Designing a minibinder for a Brachybacterium regulator

The target is a predicted transcriptional regulator from Brachybacterium, possibly a single domain of it: MSPAHPTHVRAADDDPDDDQLVAELTGLLAEVDGFAELAERMALLSDERRLRILFCLHAHPGVRSSDVARVIDAHESTTSHALALLRDAGWVRARRVGREVRYELADAFVHDLLHDLGSDHLPGVHHSHDRP

The starting minibinder: SLTERVKEVFKELLDAALDRVREAFGKDPKEFAKALAIVVGIKELEKKVVEKLEERERRRRRS

Predicted structure:
Amino acid sequence: MSPAHPTHVRAADDDPDDDQLVAELTGLLAEVDGFAELAERMALLSDERRLRILFCLHAHPGVRSSDVARVIDAHESTTSHALALLRDAGWVRARRVGREVRYELADAFVHDLLHDLGSDHLPGVHHSHDRP
Amino acid sequence: SLTERVKEVFKELLDAALDRVREAFGKDPKEFAKALAIVVGIKELEKKVVEKLEERERRRRRS
């Protein structure tokens, strides 16, 4: 007892709520600004070395770029450049502590994501010299 | 509501992308990096879409 409209007979299983959702989502996506900026920010994350830097900073917040370079086994100049790119994109924050610049993760979602992924095990990345 | 349904769509996309991240983690660094970027991108897009929904709601209240 629910024939609502002739428009509901065209395609089997068409749901007016689903059609409304598709229409609204289409309009919303057309109104979203900043896709180019989003793409640029994401491209920085889709790099193996830069991700190693982010994991390093997750495990060791507040370290210098030389410390990061040592942990990820990379040249200091390459590491410093990557940190600058990540900082300018908002993924990393630089803070001055005395005469030094120290780095940490700046994005809460990335922080939480890396935490969830490595919550058990990043023991080899830390300061410990406990060798098996 | 429309907002709830949109959030559900993003949650489903995010969960699927997270499965790819977890599968690649520790096994395939290139796939891991791509999958991670996709996860972050889905979250950023959700934020932009939800912001537009809230902006539309504010306009409705003013009119």

All structures and binding effects here are computed predictions, and none has been measured.

1. Q: The binder's V40, on its second helix, rests against target L45, W91, F109 and V110. Is the V40L candidate predicted to be stronger or weaker than the starting design, our baseline? A: Much weaker, so the baseline stays. The model can no longer place the binder with confidence. Leucine is just as hydrophobic as valine, so its extra length and different branching are the likely trouble.

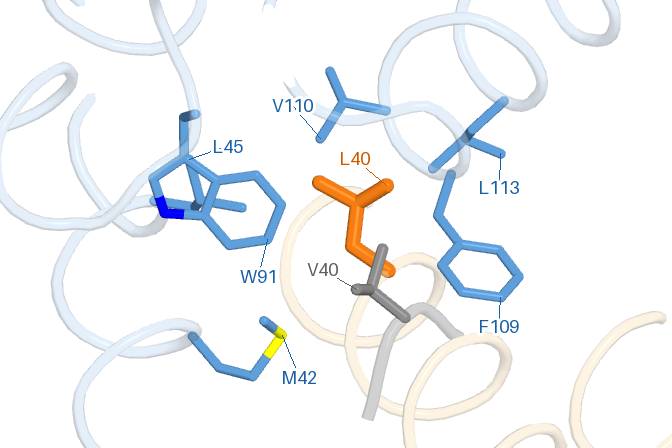
V40L among target L45, W91, F109 and V110, with the old side chain gray, the new one orange and target residues blue. In every panel, a dashed line is a polar contact in that particular model; the text follows the consensus of the predictions, so the two can differ.

2. Q: Binder L36, a turn earlier, touches target L51 and L113. Is predicted binding worse after L36F? A: No, it is far better, and this becomes the baseline. F36 keeps those partners and also reaches target L45, L114 and L117. Some contacts elsewhere come and go, but the likeliest explanation is that the broad ring fills a leucine-lined hollow that the old side chain left partly empty.

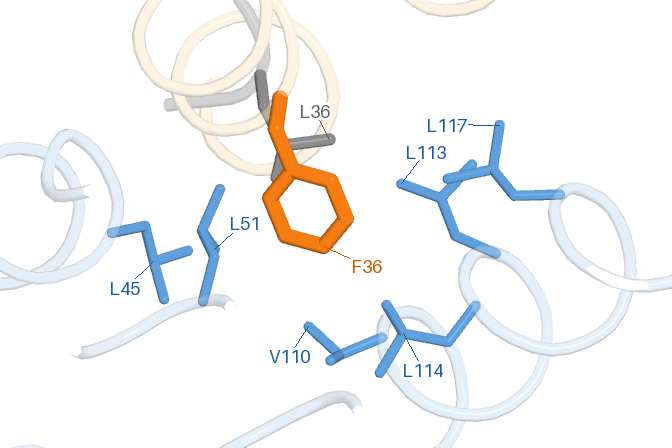
L36F with target L45, L51, L113, L114 and L117.

3. Q: Binder K43 lies against target F109. Should I worry that K43H might wreck binding? A: No, predicted binding improves, and the swap joins the baseline. H43 touches the same F109, while binder E44 gains contact with target M42. A mostly neutral ring may suit the aromatic neighbor better than lysine's flexible, charged chain, though the contacts alone don't establish that.

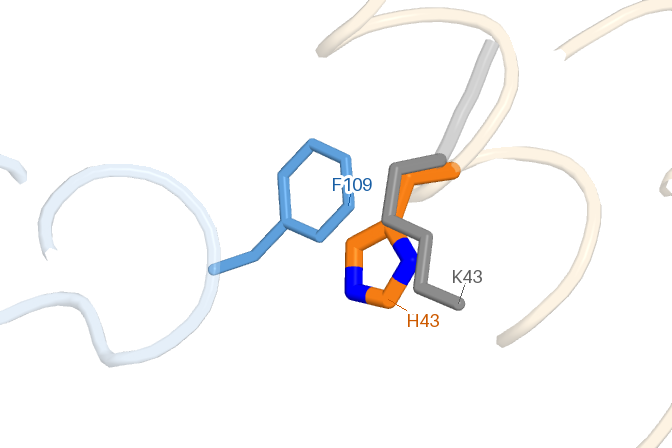
K43H beside target F109.

4. Q: Binder V40 now sits among target M42, L45, W91, F109 and V110. Following V40E, how does the candidate compare with the baseline? A: It is predicted to bind far worse and is dropped. No reliable binding arrangement emerges. Burying a carboxylate among these nonpolar side chains would probably cost it its water and offer little in return.

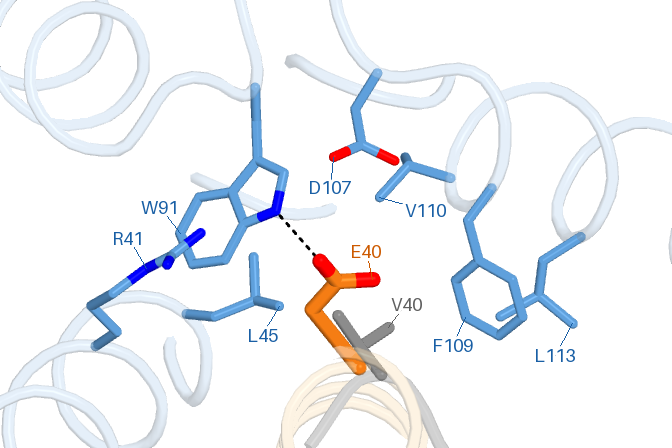
V40E with target L45, W91, F109 and V110, plus nearby R41 and D107.

5. Q: Before I order V40P, which replaces the same binder valine in that hydrophobic pocket, is it expected to hurt binding? A: Yes, badly, so valine stays. The model finds no convincing way to seat this candidate. Proline lacks the backbone NH that a helix needs for hydrogen bonding, so it probably distorts the stretch that faces the target.

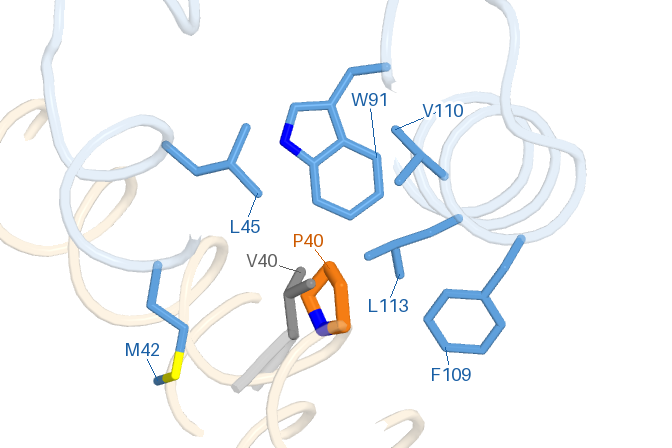
V40P among target M42, L45, W91, F109 and V110.

6. Q: Binder H43 leans on target F109. Does H43I make a stronger or a weaker predicted binder than the baseline? A: A much weaker one, and histidine is kept. I43 still touches F109, so the contacts don't explain the drop. Isoleucine branches close to the backbone, unlike lysine or histidine, and may fit awkwardly here. Hydrophobicity alone does not appear to be enough.

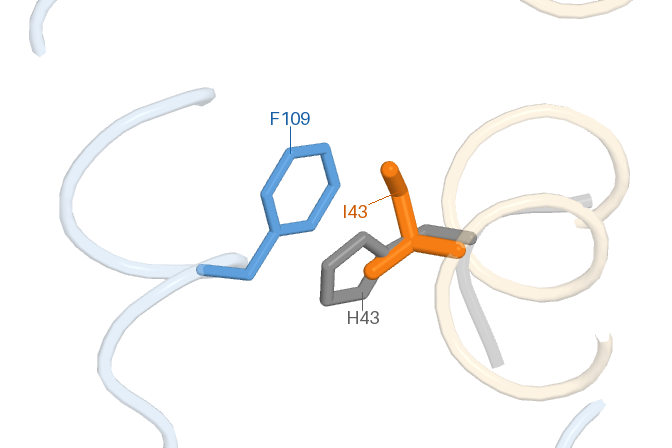
H43I beside target F109.

7. Q: V40I adds a carbon to the binder valine enclosed by target M42, L45, W91, F109 and V110. Is the candidate predicted to bind worse than the baseline? A: Yes, though less severely than with the earlier swaps here, and it is set aside. I40 keeps valine's partners, but binder F36 loses target L117 and binder E44 loses target M42. The pocket seems to tolerate valine-like branching best, with even a little extra bulk nudging neighboring contacts apart.

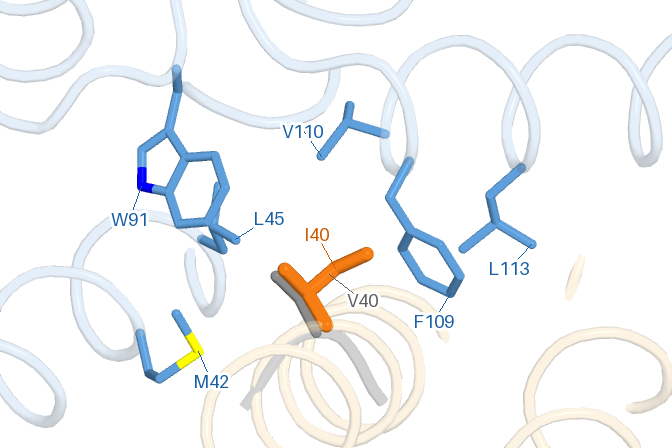
V40I among target M42, L45, W91, F109 and V110.

8. Q: Binder V49, farther along the second helix, only grazes target L28 and L29. Is V49Y cause for concern? A: No, predicted binding is about the same, and the baseline stands. Y49 packs against target L28, L29, V32 and F35, while binder E44 loses target M42 and binder R56 loses target L28. Those losses may cancel the benefit of the larger ring.

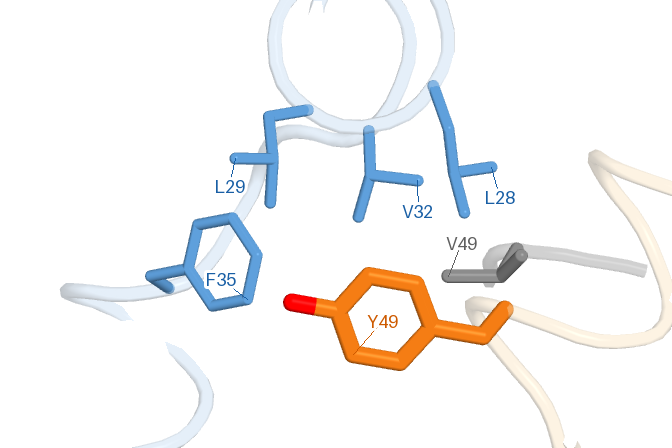
V49Y with target L28, L29, V32 and F35.

9. Q: Binder E44 touches target L38, M42 and W91 and forms a salt bridge with target R41, while lying near the like-charged target D107. How does E44R compare with the baseline? A: Its predicted binding is far worse, so glutamate stays. The binder's placement becomes uncertain. Arginine might have paired with D107, but it gives up the salt bridge and brings positive charge toward R41, which probably matters more.

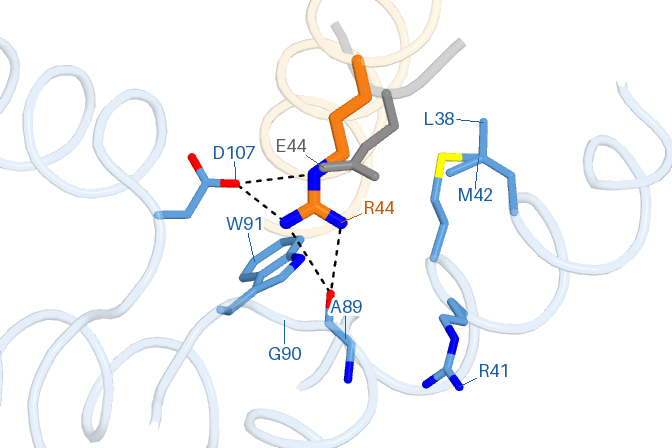
E44R with target L38, R41, M42, W91 and D107.

10. Q: Binder F36 nestles among target L45, L51, L113, L114 and L117. Would F36W be expected to harm binding? A: Yes, greatly, and phenylalanine remains. W36 hydrogen-bonds to the backbone of target L45 and reaches target L54 and V110, but loses L117. The added contacts don't account for the decline. A plausible reading is that leucine underfills this hollow, phenylalanine fits it and tryptophan crowds it.

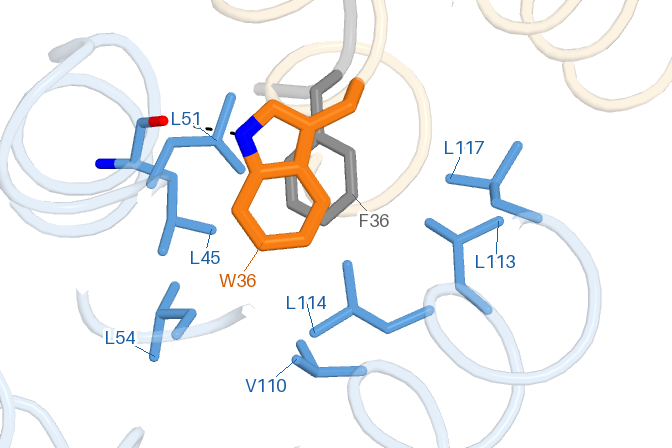
F36W with target L45, L51, L54, V110, L113, L114 and L117.

11. Q: Binder L53, toward the end of the second helix, meets target L28. Is L53A predicted to strengthen or weaken binding? A: Strengthen it, and the swap is carried forward. A53 still touches L28. On the binder's first helix, L2 gains target L28 and V9 gains target L25, although binder E44 loses target M42. Removing leucine may let this end settle differently against the target.

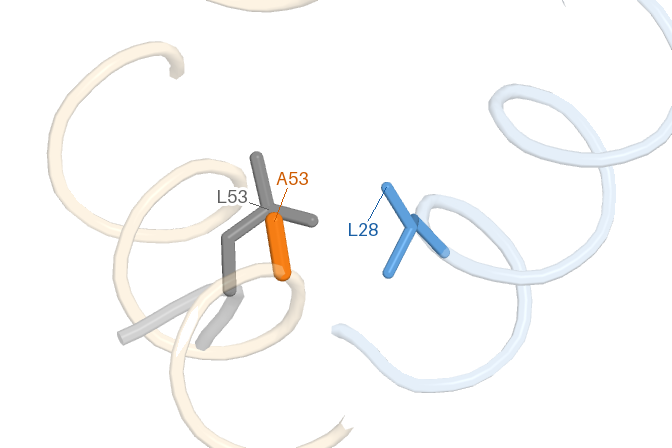
L53A beside target L28.

12. Q: Binder E51, on the second helix, has no lasting contact with the target. Does E51K leave predicted binding worse than the baseline's? A: No, it is about equal, and the swap is not kept. K51 finds no steady partner either, though binder L45 picks up target L38. Reversing a charge probably matters little this far from the target.

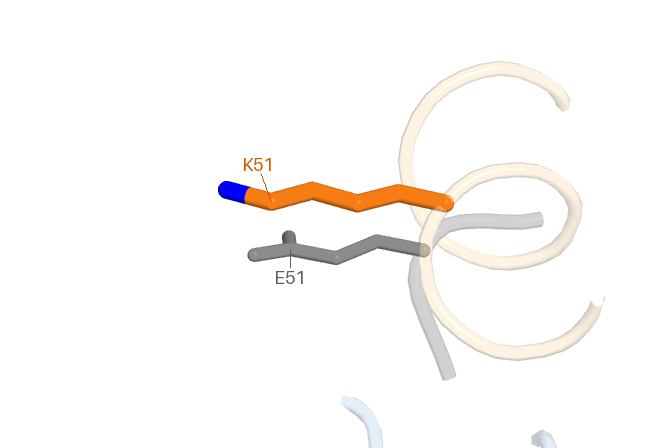
E51K, with no target residue close enough to draw.

13. Q: Binder T3, at the start of the first helix, makes no consistent target contact. Should T3V worry me? A: No, it seems to leave predicted binding alone, and the baseline is unchanged. V3 also stays clear of the target, so trading a hydroxyl for a methyl presumably has nothing to act on.

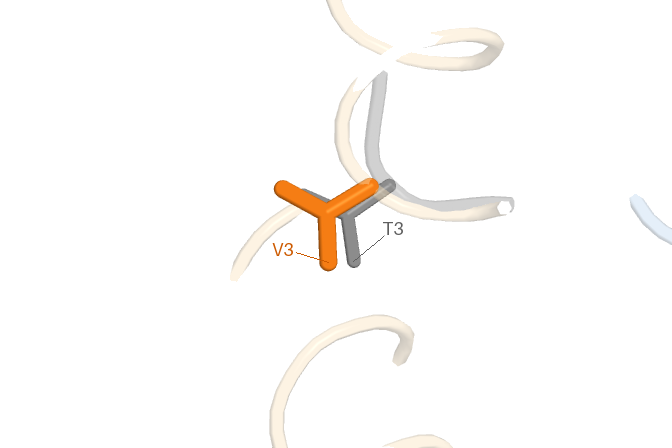
T3V, with no target residue near enough to show.

14. Q: Binder I38, on the second helix, just brushes target M42. After I38V, how does binding compare with the baseline? A: It is predicted to be comparable, and isoleucine stays. The shorter V38 has no steady target contact, which suggests that the glancing touch contributes little.

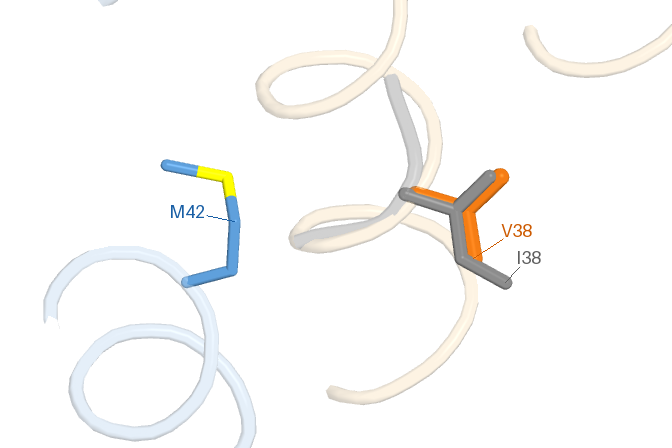
I38V near target M42.

15. Q: Binder V9, on the first helix, packs against target L25. If I order V9T, should I expect binding to suffer? A: No, the prediction is essentially neutral, and the baseline holds. The more polar T9 loses L25. Binder R56 trades its salt bridge with target E24 for packing and a backbone hydrogen bond at target G27, and binder L45 gains target L38. This edge of the interface seems able to rearrange at little cost.

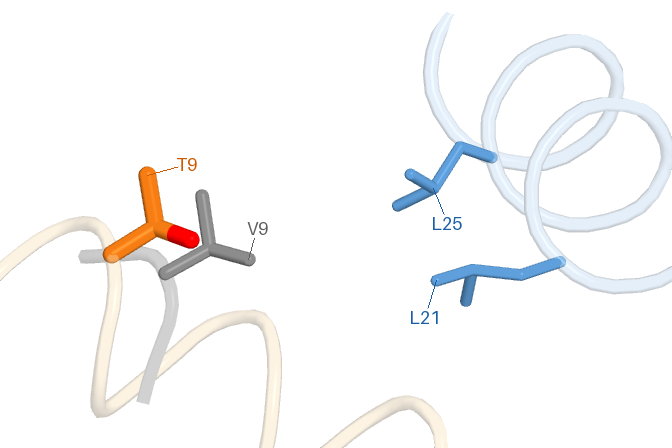
V9T near target L21 and L25.

16. Q: Binder A53 touches target L28. Is A53R a stronger or a weaker predicted binder? A: Neither, so alanine stays. R53 keeps L28 and adds a salt bridge to target E24, while other contacts shuffle, with binder L2 moving from target L28 to L21 and binder F36 losing target L45. Since long arginine does as well as alanine, small size alone cannot explain alanine's advantage over leucine.

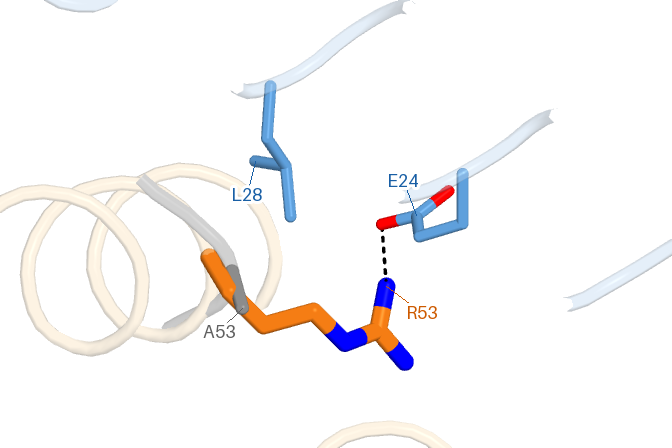
A53R with target E24 and L28.

17. Q: Binder A33, early in the second helix, sits against the target loop residues S46 and D47. Is predicted binding worse with A33N? A: Yes, and the candidate is dropped. N33 keeps S46 but trades D47 for target E48 and L51, and binder P29 loses target E48. The helix probably passes too close to this loop to accommodate a larger, polar side chain comfortably.

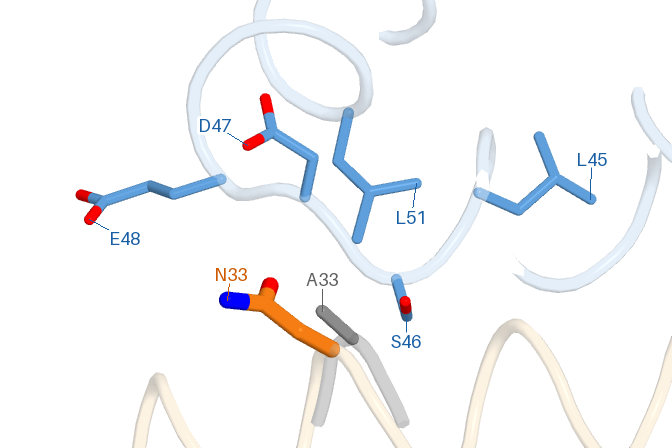
A33N with target L45, S46, D47, E48 and L51.

18. Q: Binder K52, on the second helix, lies against target E31 and V32. Could K52R spoil binding? A: It is predicted to make little difference, and lysine stays. R52 keeps E31 and loses V32. Both side chains are long and positive, which probably makes them interchangeable beside this glutamate.

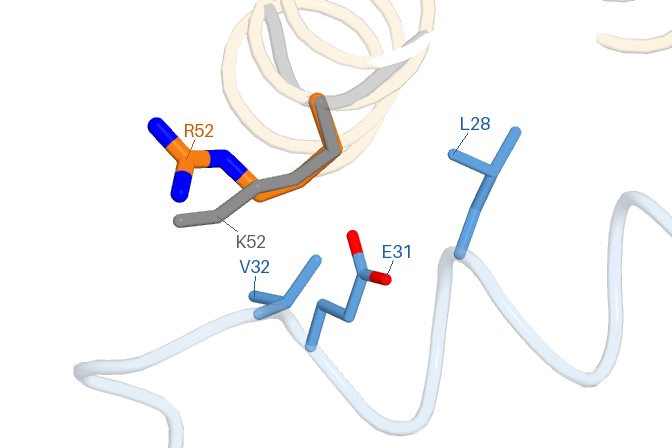
K52R with target L28, E31 and V32.

19. Q: Binder L18, on the first helix, makes only faint contact with target L113. How does L18M measure up against the baseline? A: Predicted binding is similar, and the swap is not adopted. Flexible M18 packs against L113, and binder R5 gains target D17, but these contacts may be too peripheral to matter.

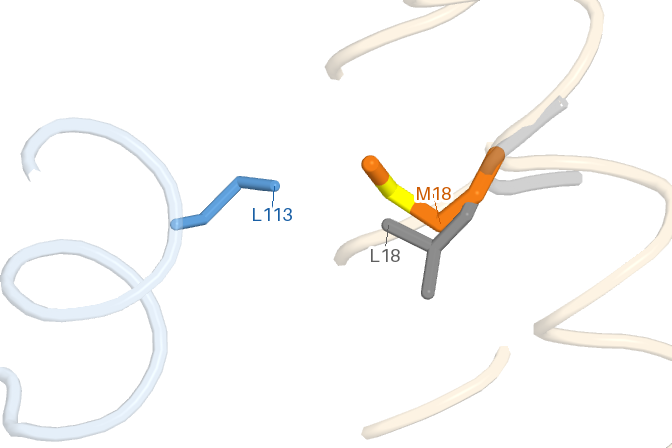
L18M beside target L113.

The best design carries L36F/K43H/L53A and is predicted to bind far better than the start: SLTERVKEVFKELLDAALDRVREAFGKDPKEFAKAFAIVVGIHELEKKVVEKAEERERRRRRS

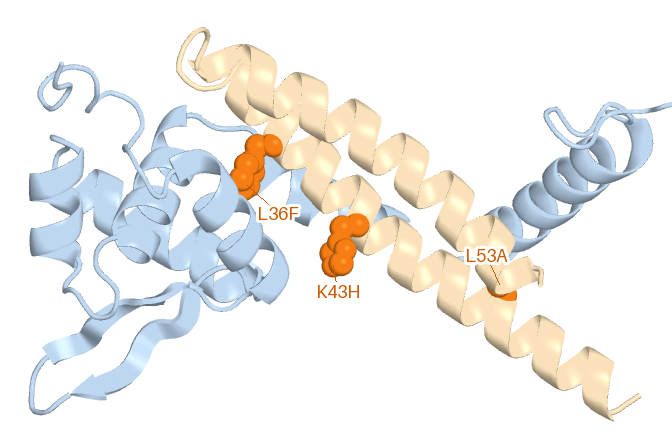
The final complex, with the target pale blue, the binder pale orange and side chains that differ from the start as orange spheres.

What does this target want from a binder? The predictions favor a closely fitted hydrophobic face on the binder's second helix. Phenylalanine suits position 36, among the target's leucines, and valine suits position 40, against target L45, W91, F109 and V110. Around them, the models prefer alanine at 33 beside the target loop, histidine at 43 against target F109, and glutamate at 44 opposite target R41. Binder V21, F25 and F32 extend the hydrophobic surface over target L117, though they are untested here.

Toward the edges the predictions are more forgiving. Alanine or arginine serves at binder position 53, where leucine is less favored, and the swaps at 3, 9, 18, 38, 49, 51 and 52 change little. What they warn against is extra bulk, charge or proline at 40, tryptophan at 36, isoleucine at 43, asparagine at 33 and arginine at 44. In these models, a side chain that fits counts for more than one that simply touches more of the target.